Interviewer: How does a nanobody grip a site that combines an acidic strand with a helix bearing both charged and greasy side chains? The target is DNA ligase from Gammaproteobacteria, possibly a single domain of it.

Target sequence: MVVKAEEIDSPFAGKTVVLTGSLSQLSRDDAKARLVALGAKVAGSVSKKTDLVIAGEAAGSKLAKAQELGIEVIDEAEMMRLLGE

Starting nanobody: EVQVVESGGGLVQPGGSLRLSCAASGFTTSFIDVAIAWYRQAPGNQHERVAIIFGKNSAEYRDSVKGRFTISRDNAKNTGYLQMNSLKSEDTAVYYCATILPSPSNPRKVKFYWGQGTQVTVSS

The predicted pose of the binder on its target:
Amino acid sequence: MVVKAEEIDSPFAGKTVVLTGSLSQLSRDDAKARLVALGAKVAGSVSKKTDLVIAGEAAGSKLAKAQELGIEVIDEAEMMRLLGE
Amino acid sequence: EVQVVESGGGLVQPGGSLRLSCAASGFTTSFIDVAIAWYRQAPGNQHERVAIIFGKNSAEYRDSVKGRFTISRDNAKNTGYLQMNSLKSEDTAVYYCATILPSPSNPRKVKFYWGQGTQVTVSS
Repeated sequence: MVVKAEEIDSPFAGKTVVLTGSLSQLSRDDAKARLVALGAKVAGSVSKKTDLVIAGEAAGSKLAKAQELGIEVIDEAEMMRLLGE
Repeated sequence: EVQVVESGGGLVQPGGSLRLSCAASGFTTSFIDVAIAWYRQAPGNQHERVAIIFGKNSAEYRDSVKGRFTISRDNAKNTGYLQMNSLKSEDTAVYYCATILPSPSNPRKVKFYWGQGTQVTVSS
């Protein structure tokens, strides 16, 4: 049986990502599942190891922590654009 | 070595049903973290994604199959399924199971593994 294998670049692969706030286009569980399949590690809290925070509506202390630590923050629209790539 | 094997294809009349299976093995990653997708290709066409399932039950479908096809998975058996109901002639294609996971050798990439496919023919 022959298996084809491909490697494709992913904007999320190798990154530790935190979701915060309310999403309108995907549930948080759906967003997490897609991010994980595209190579991200989804964490529950922001730390120095965090590479990216995705902030939805009414984002709270996790967004503030990301800003304090200088961590890249994107909104849901940008997340959806990157997931579609 | 990763292996992906499709089965369950066949010849069926319009309105009929088939259930495809995707047996996957050889992953070093927990299977729940592997996305399972079904693609299909008819002669002269490009591959198109029919359905994909992430995690336990987060599924998306191509509009043309929504309501007729159901993707599922049994993570204890490392197996994905595509239940195809109300089949139409335009569903005729070779169906491929794809598994998608973070690349074990390159942290900035994802790895796709594909089987050889299973033929589905819908004809009166």

Designer: It has to bury the greasy groups while leaving the charges paired or in water. All structures and outcomes here are computed predictions, untested by experiment. Numbering is sequential along each chain, not an antibody scheme.

Interviewer: What does changing the binder's arginine 108 to lysine do?

Designer: This CDR3 residue grazes target Asp9, Ser10 and Ala13. Predicted binding is essentially unchanged, so the starting design remains the reference. Lysine makes the same glancing contacts, probably because either positive side chain suits this edge.

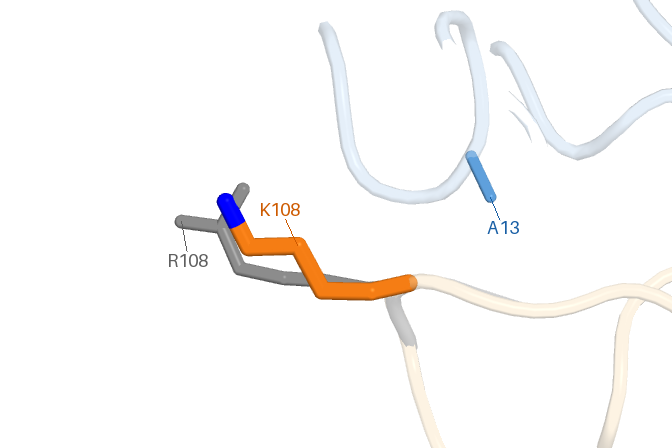
Arginine 108 to lysine near target Ala13, with the old side chain gray, the new one orange and the target blue. Here and below, any dashes link polar atoms that lie close in one sampled model; the text follows the consensus of the predictions, so the two can differ.

Interviewer: What about serine 58 to tyrosine, arginine 108 to phenylalanine and tyrosine 113 to histidine?

Designer: Besides peripheral Arg108, this changes CDR2's Ser58, against target Asp30, and CDR3's Tyr113, against target Val3 and Ala5. The mutant is predicted to weaken binding. It has no reliable placement, so contacts cannot explain why.

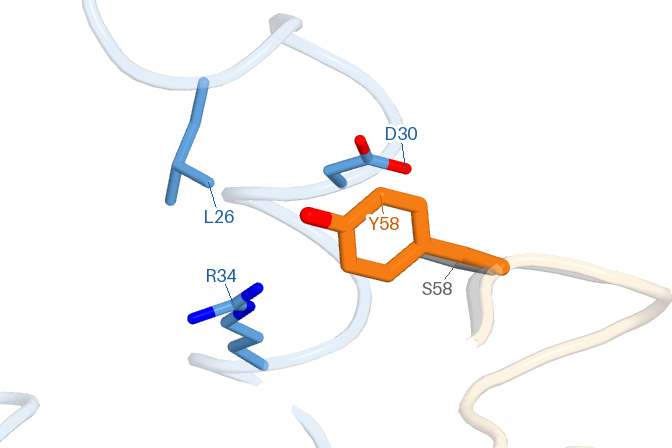
Serine 58 to tyrosine, overlaid on the earlier pose, with target Leu26, Asp30 and Arg34.

Interviewer: And serine 58 to aspartate?

Designer: The serine rests on target Asp30. This swap is predicted to strengthen binding, and the mutant becomes the reference. Asp58 touches target Leu26 and Asp30 and forms a salt bridge with Arg34, the likely source of the gain. Among other shifts, binder Phe54 trades target Ala33 for Leu38 and Leu83, and binder Lys56 gains a backbone hydrogen bond to Asp30.

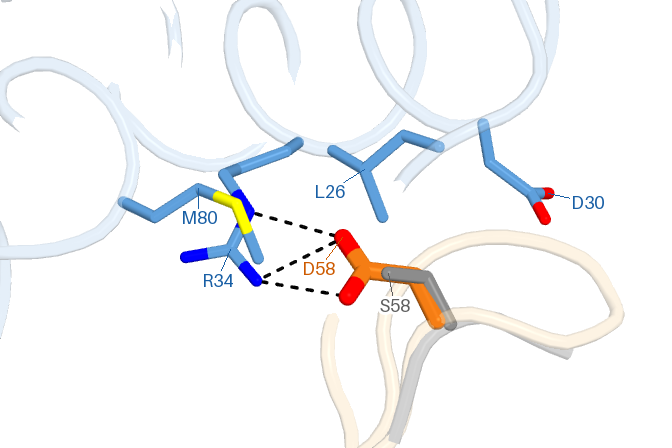
Serine 58 to aspartate, the old binder overlaid on the new pose, with target Leu26, Asp30 and Arg34.

Interviewer: What follows from aspartate 58 to glycine?

Designer: That removes the side chain paired with target Arg34. By the model, the mutant is far less likely to bind. Its position is uncertain, but losing the charge pair and loosening the loop are plausible causes.

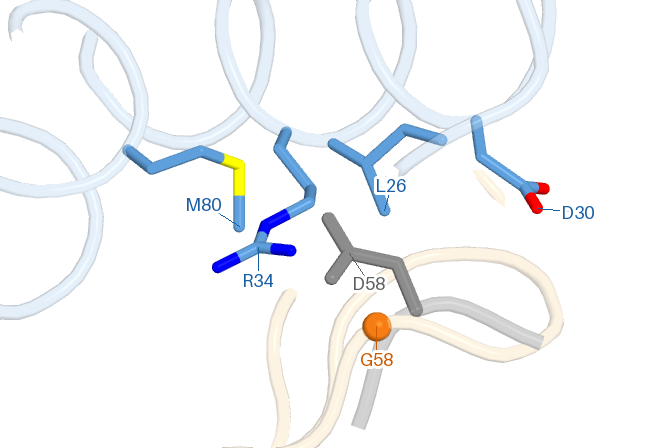
Aspartate 58 to glycine, with target Leu26, Asp30 and Arg34.

Interviewer: How about phenylalanine 54 to tyrosine?

Designer: This CDR2 ring lies against target Arg34, Ala37, Leu38 and Leu83. The swap is predicted to weaken binding, and no dependable pose emerges. A largely nonpolar patch may offer the added hydroxyl nothing to replace water.

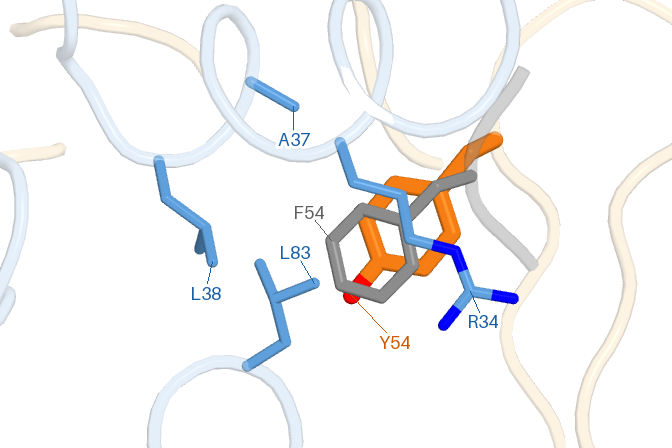
Phenylalanine 54 to tyrosine, with target Arg34, Ala37, Leu38 and Leu83.

Interviewer: Take phenylalanine 54 to glutamate, serine 103 to tyrosine and arginine 108 to histidine.

Designer: Phe54 covers that patch, CDR3's Ser103 hydrogen-bonds to target Glu7, and Arg108 sits at the rim. Predicted binding weakens sharply, with no settled pose. Putting a charge against leucines is probably costly, though no swap is isolated.

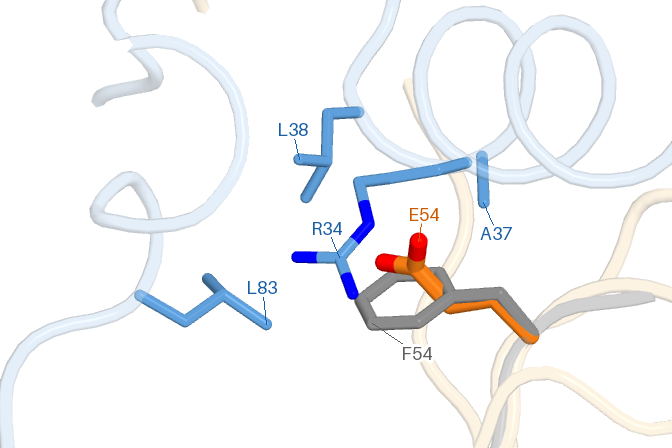
Phenylalanine 54 to glutamate, overlaid on the earlier pose, with target Arg34, Leu38 and Leu83.

Interviewer: And aspartate 33 to glycine, phenylalanine 54 to leucine and serine 103 to threonine?

Designer: Asp33, in CDR1, touches target Val36, while the other two meet the nonpolar patch and Glu7. This mutant is much less likely to bind, by the model, and cannot be placed reliably. Leucine is hydrophobic but may lack the ring's reach; the other swaps could matter too.

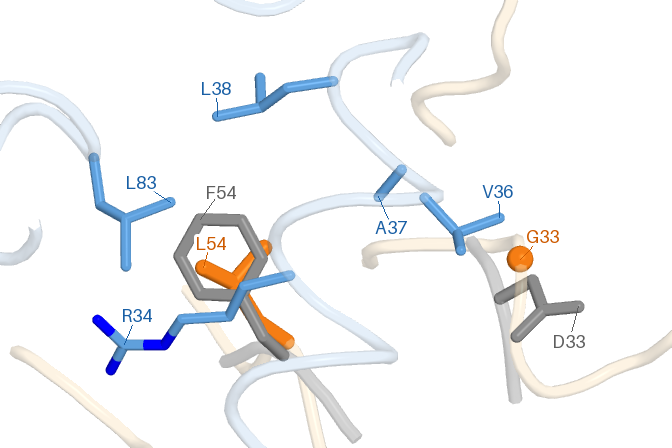
Phenylalanine 54 to leucine and aspartate 33 to glycine, with target Val36, Ala37 and Leu38.

Interviewer: What about lysine 56 to asparagine, isoleucine 100 to phenylalanine and lysine 111 to arginine?

Designer: Lys56 bonds through its backbone to target Asp30. In CDR3, Ile100 brushes target Ala37 and Lys111 forms a salt bridge with Glu7. Together the swaps are predicted to weaken binding greatly. Without a trustworthy pose, crowding by the new ring is only a guess.

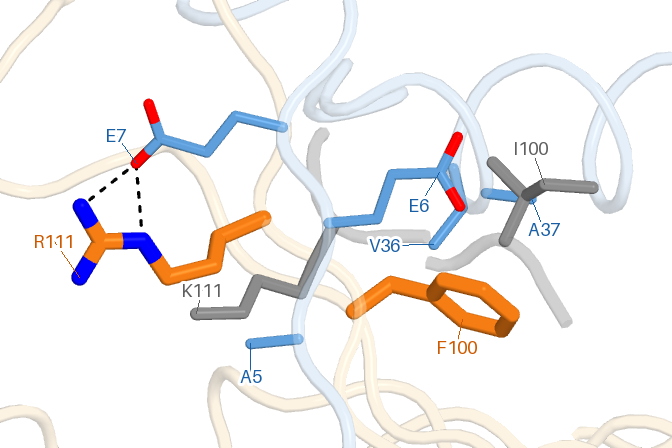
Lysine 111 to arginine and isoleucine 100 to phenylalanine, with target Glu7 and Ala37.

Interviewer: Consider phenylalanine 54 to leucine, serine 103 to aspartate and tyrosine 113 to tryptophan.

Designer: On the target, these respectively touch the nonpolar patch, Glu7, and Val2 with Ala5. The model makes binding far less likely and leaves the arrangement unresolved. Aspartate may repel Glu7, adding to any cost of losing the Phe54 ring.

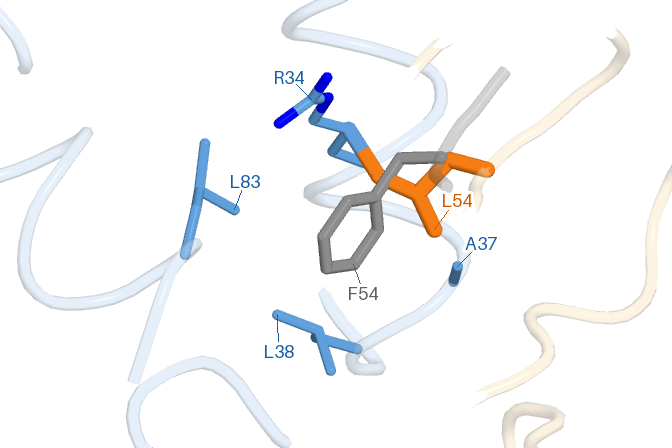
Phenylalanine 54 to leucine, with target Arg34, Ala37, Leu38 and Leu83.

Interviewer: What of glycine 55 to leucine, proline 102 to leucine and proline 107 to phenylalanine?

Designer: CDR2's Gly55 skims target Asp30 and Ala33. In CDR3, Pro102 rests on target Val36, Ala37 and Gly39, and Pro107 shares a backbone hydrogen bond with Gly14. Binding is predicted to weaken severely. No clear pose results, but three bulkier residues could distort both loops.

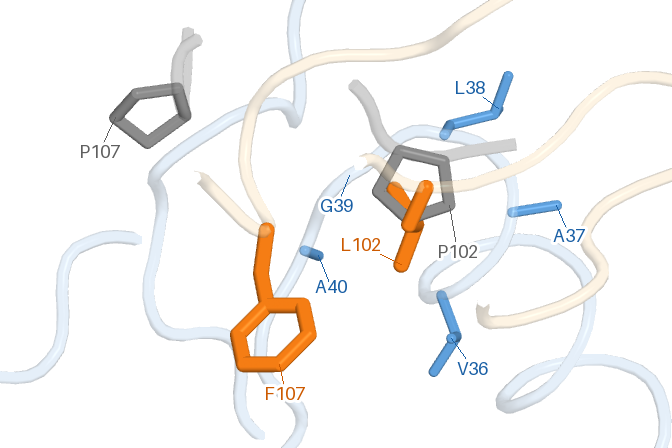
Proline 102 to leucine and proline 107 to phenylalanine, overlaid on the earlier pose, with target Val36, Ala37 and Gly39.

Interviewer: And isoleucine 100 to phenylalanine, asparagine 106 to lysine and lysine 109 to serine?

Designer: All lie in CDR3. Ile100 and Asn106 lightly contact target Ala37 and Glu7 respectively, while Lys109 lies along Glu7 and Ile8 and pairs with Asp9. The mutant is far less likely to bind, by the model. Its placement is doubtful, though removing that salt bridge may contribute.

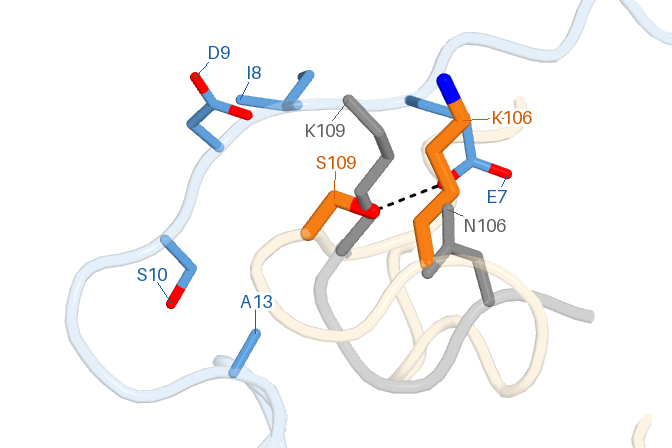
Lysine 109 to serine and asparagine 106 to lysine, with target Glu7, Ile8 and Asp9.

Interviewer: What does asparagine 106 to lysine do alone?

Designer: Asn106 only just reaches target Glu7. The swap is predicted to weaken binding greatly, leaving no credible pose, so it could suffice to explain the previous mutant. So slight a contact doesn't account for this; perhaps asparagine supports the loop's turn.

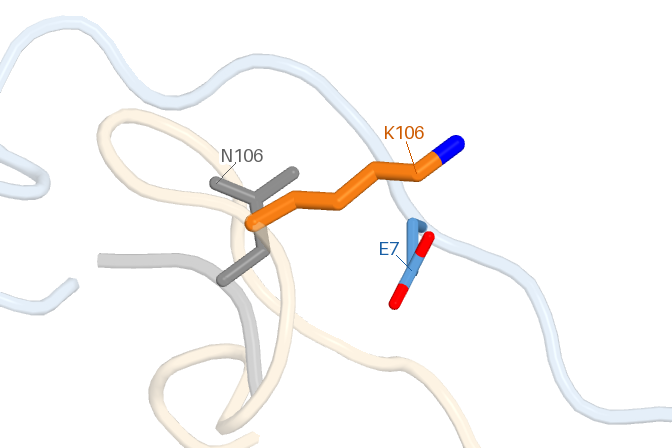
Asparagine 106 to lysine, with target Glu7.

Interviewer: How about proline 107 to asparagine, phenylalanine 112 to glutamine and tyrosine 113 to phenylalanine?

Designer: Pro107 bonds to target Gly14, and Tyr113 touches Val2 and Ala5. Phe112, also in CDR3, pairs backbones with target Glu6 and leans on Ile8. Modelled binding is much weaker, with the geometry undetermined. The swaps may unsettle CDR3's alignment along the strand.

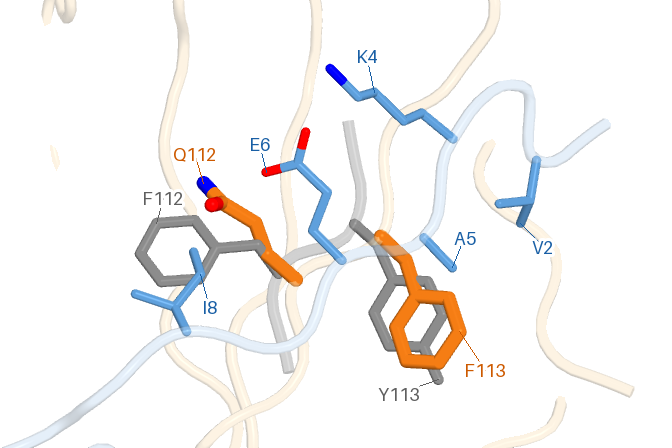
Phenylalanine 112 to glutamine and tyrosine 113 to phenylalanine, with target Val2, Ala5, Glu6 and Ile8.

Interviewer: And proline 102 to alanine, lysine 111 to arginine and phenylalanine 112 to arginine?

Designer: Pro102 sits on the end of the target helix, Lys111 pairs with Glu7, and Phe112 meets Glu6 and Ile8. This mutant is predicted to strengthen binding greatly and becomes the reference. Arg112 keeps the backbone bond and Ile8 contact while adding salt bridges to target Glu6 and Glu85. Arg111 still pairs with Glu7, and Ala102 makes only faint contact. Binder Trp114 gains a hydrogen bond to Glu6, while binder Ser105 loses one to Glu7. The new charge pairs are the likeliest reason, although the swaps come together.

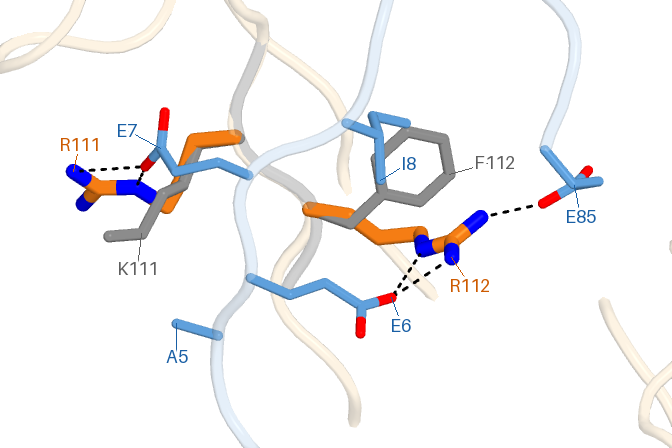
Phenylalanine 112 to arginine and lysine 111 to arginine, with target Glu6, Glu7, Ile8 and Glu85.

Interviewer: What about asparagine 57 to phenylalanine, aspartate 58 to tyrosine and lysine 109 to tyrosine?

Designer: CDR2's Asn57 makes a backbone hydrogen bond to target Asp30, while Asp58 and Lys109 pair with Arg34 and Asp9. By the model, binding becomes far less likely. The tyrosines still touch those partners, and Tyr58 hydrogen-bonds to Arg34, but both salt bridges vanish. Phe57 finds no lasting contact, and binder Lys56 loses its bond to Asp30. Packing apparently cannot replace these polar links.

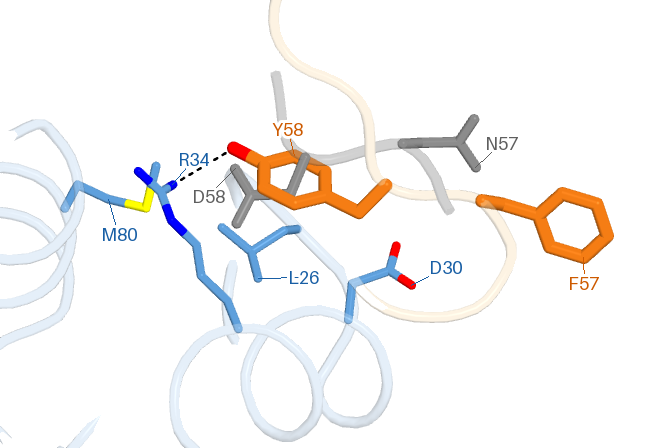
Aspartate 58 to tyrosine and asparagine 57 to phenylalanine, with target Leu26, Asp30 and Arg34.

Interviewer: And asparagine 57 to aspartate, aspartate 58 to isoleucine and lysine 109 to arginine?

Designer: The old residues again hold target Asp30, Arg34 and Asp9. The swaps are predicted to weaken binding sharply. Arg109 preserves the Asp9 bridge, but Ile58 touches only Asp30, and binder positions 56 and 57 lose their bonds to it. That points to CDR2, where Asp57 may also repel Asp30.

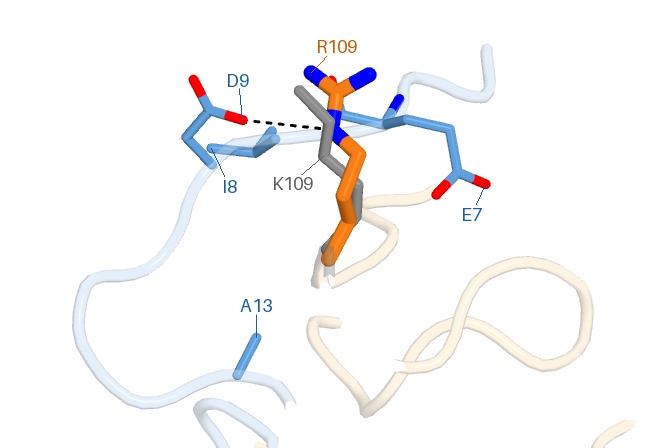
Lysine 109 to arginine, with target Glu7, Ile8 and Asp9.

Interviewer: Which design comes out best?

Designer: The one carrying serine 58 to aspartate, proline 102 to alanine, lysine 111 to arginine and phenylalanine 112 to arginine. By the model, it is far more likely to bind than the start, and its interface is confidently placed.

Its sequence: EVQVVESGGGLVQPGGSLRLSCAASGFTTSFIDVAIAWYRQAPGNQHERVAIIFGKNDAEYRDSVKGRFTISRDNAKNTGYLQMNSLKSEDTAVYYCATILASPSNPRKVRRYWGQGTQVTVSS

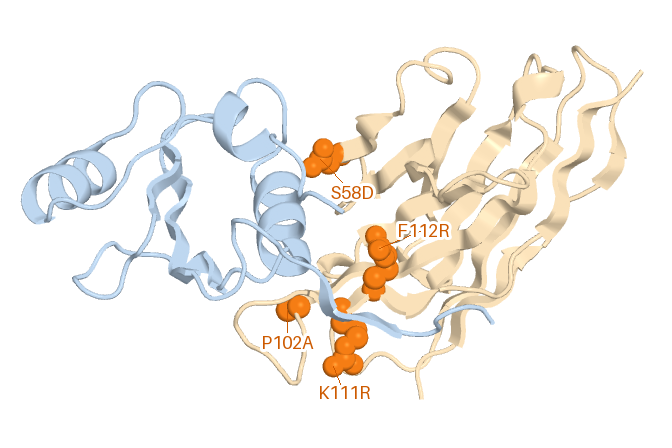
The whole final complex, target pale blue and binder pale orange, with side chains that differ from the start as orange spheres.

Interviewer: So what does this target want from a binder?

Designer: The predictions favor backbone pairing along the acidic strand, with binder Val110, Arg112 and Trp114 bonded to target Ile8, Glu6 and Lys4. Positive side chains reinforce it: position 109 meets target Asp9, 111 meets Glu7, and 112 meets Glu6 and Glu85.

At the helix, they favor aspartate at binder position 58 facing target Arg34, phenylalanine at 54 on the nonpolar patch, and a CDR2 backbone that reaches Asp30. They argue against dropping the charge at 58, adding polarity at 54 and, less certainly, crowding the loops with bulky residues. They also favor asparagine over lysine at 106, so positive charge seems useful only where it fits the loop and reaches a partner.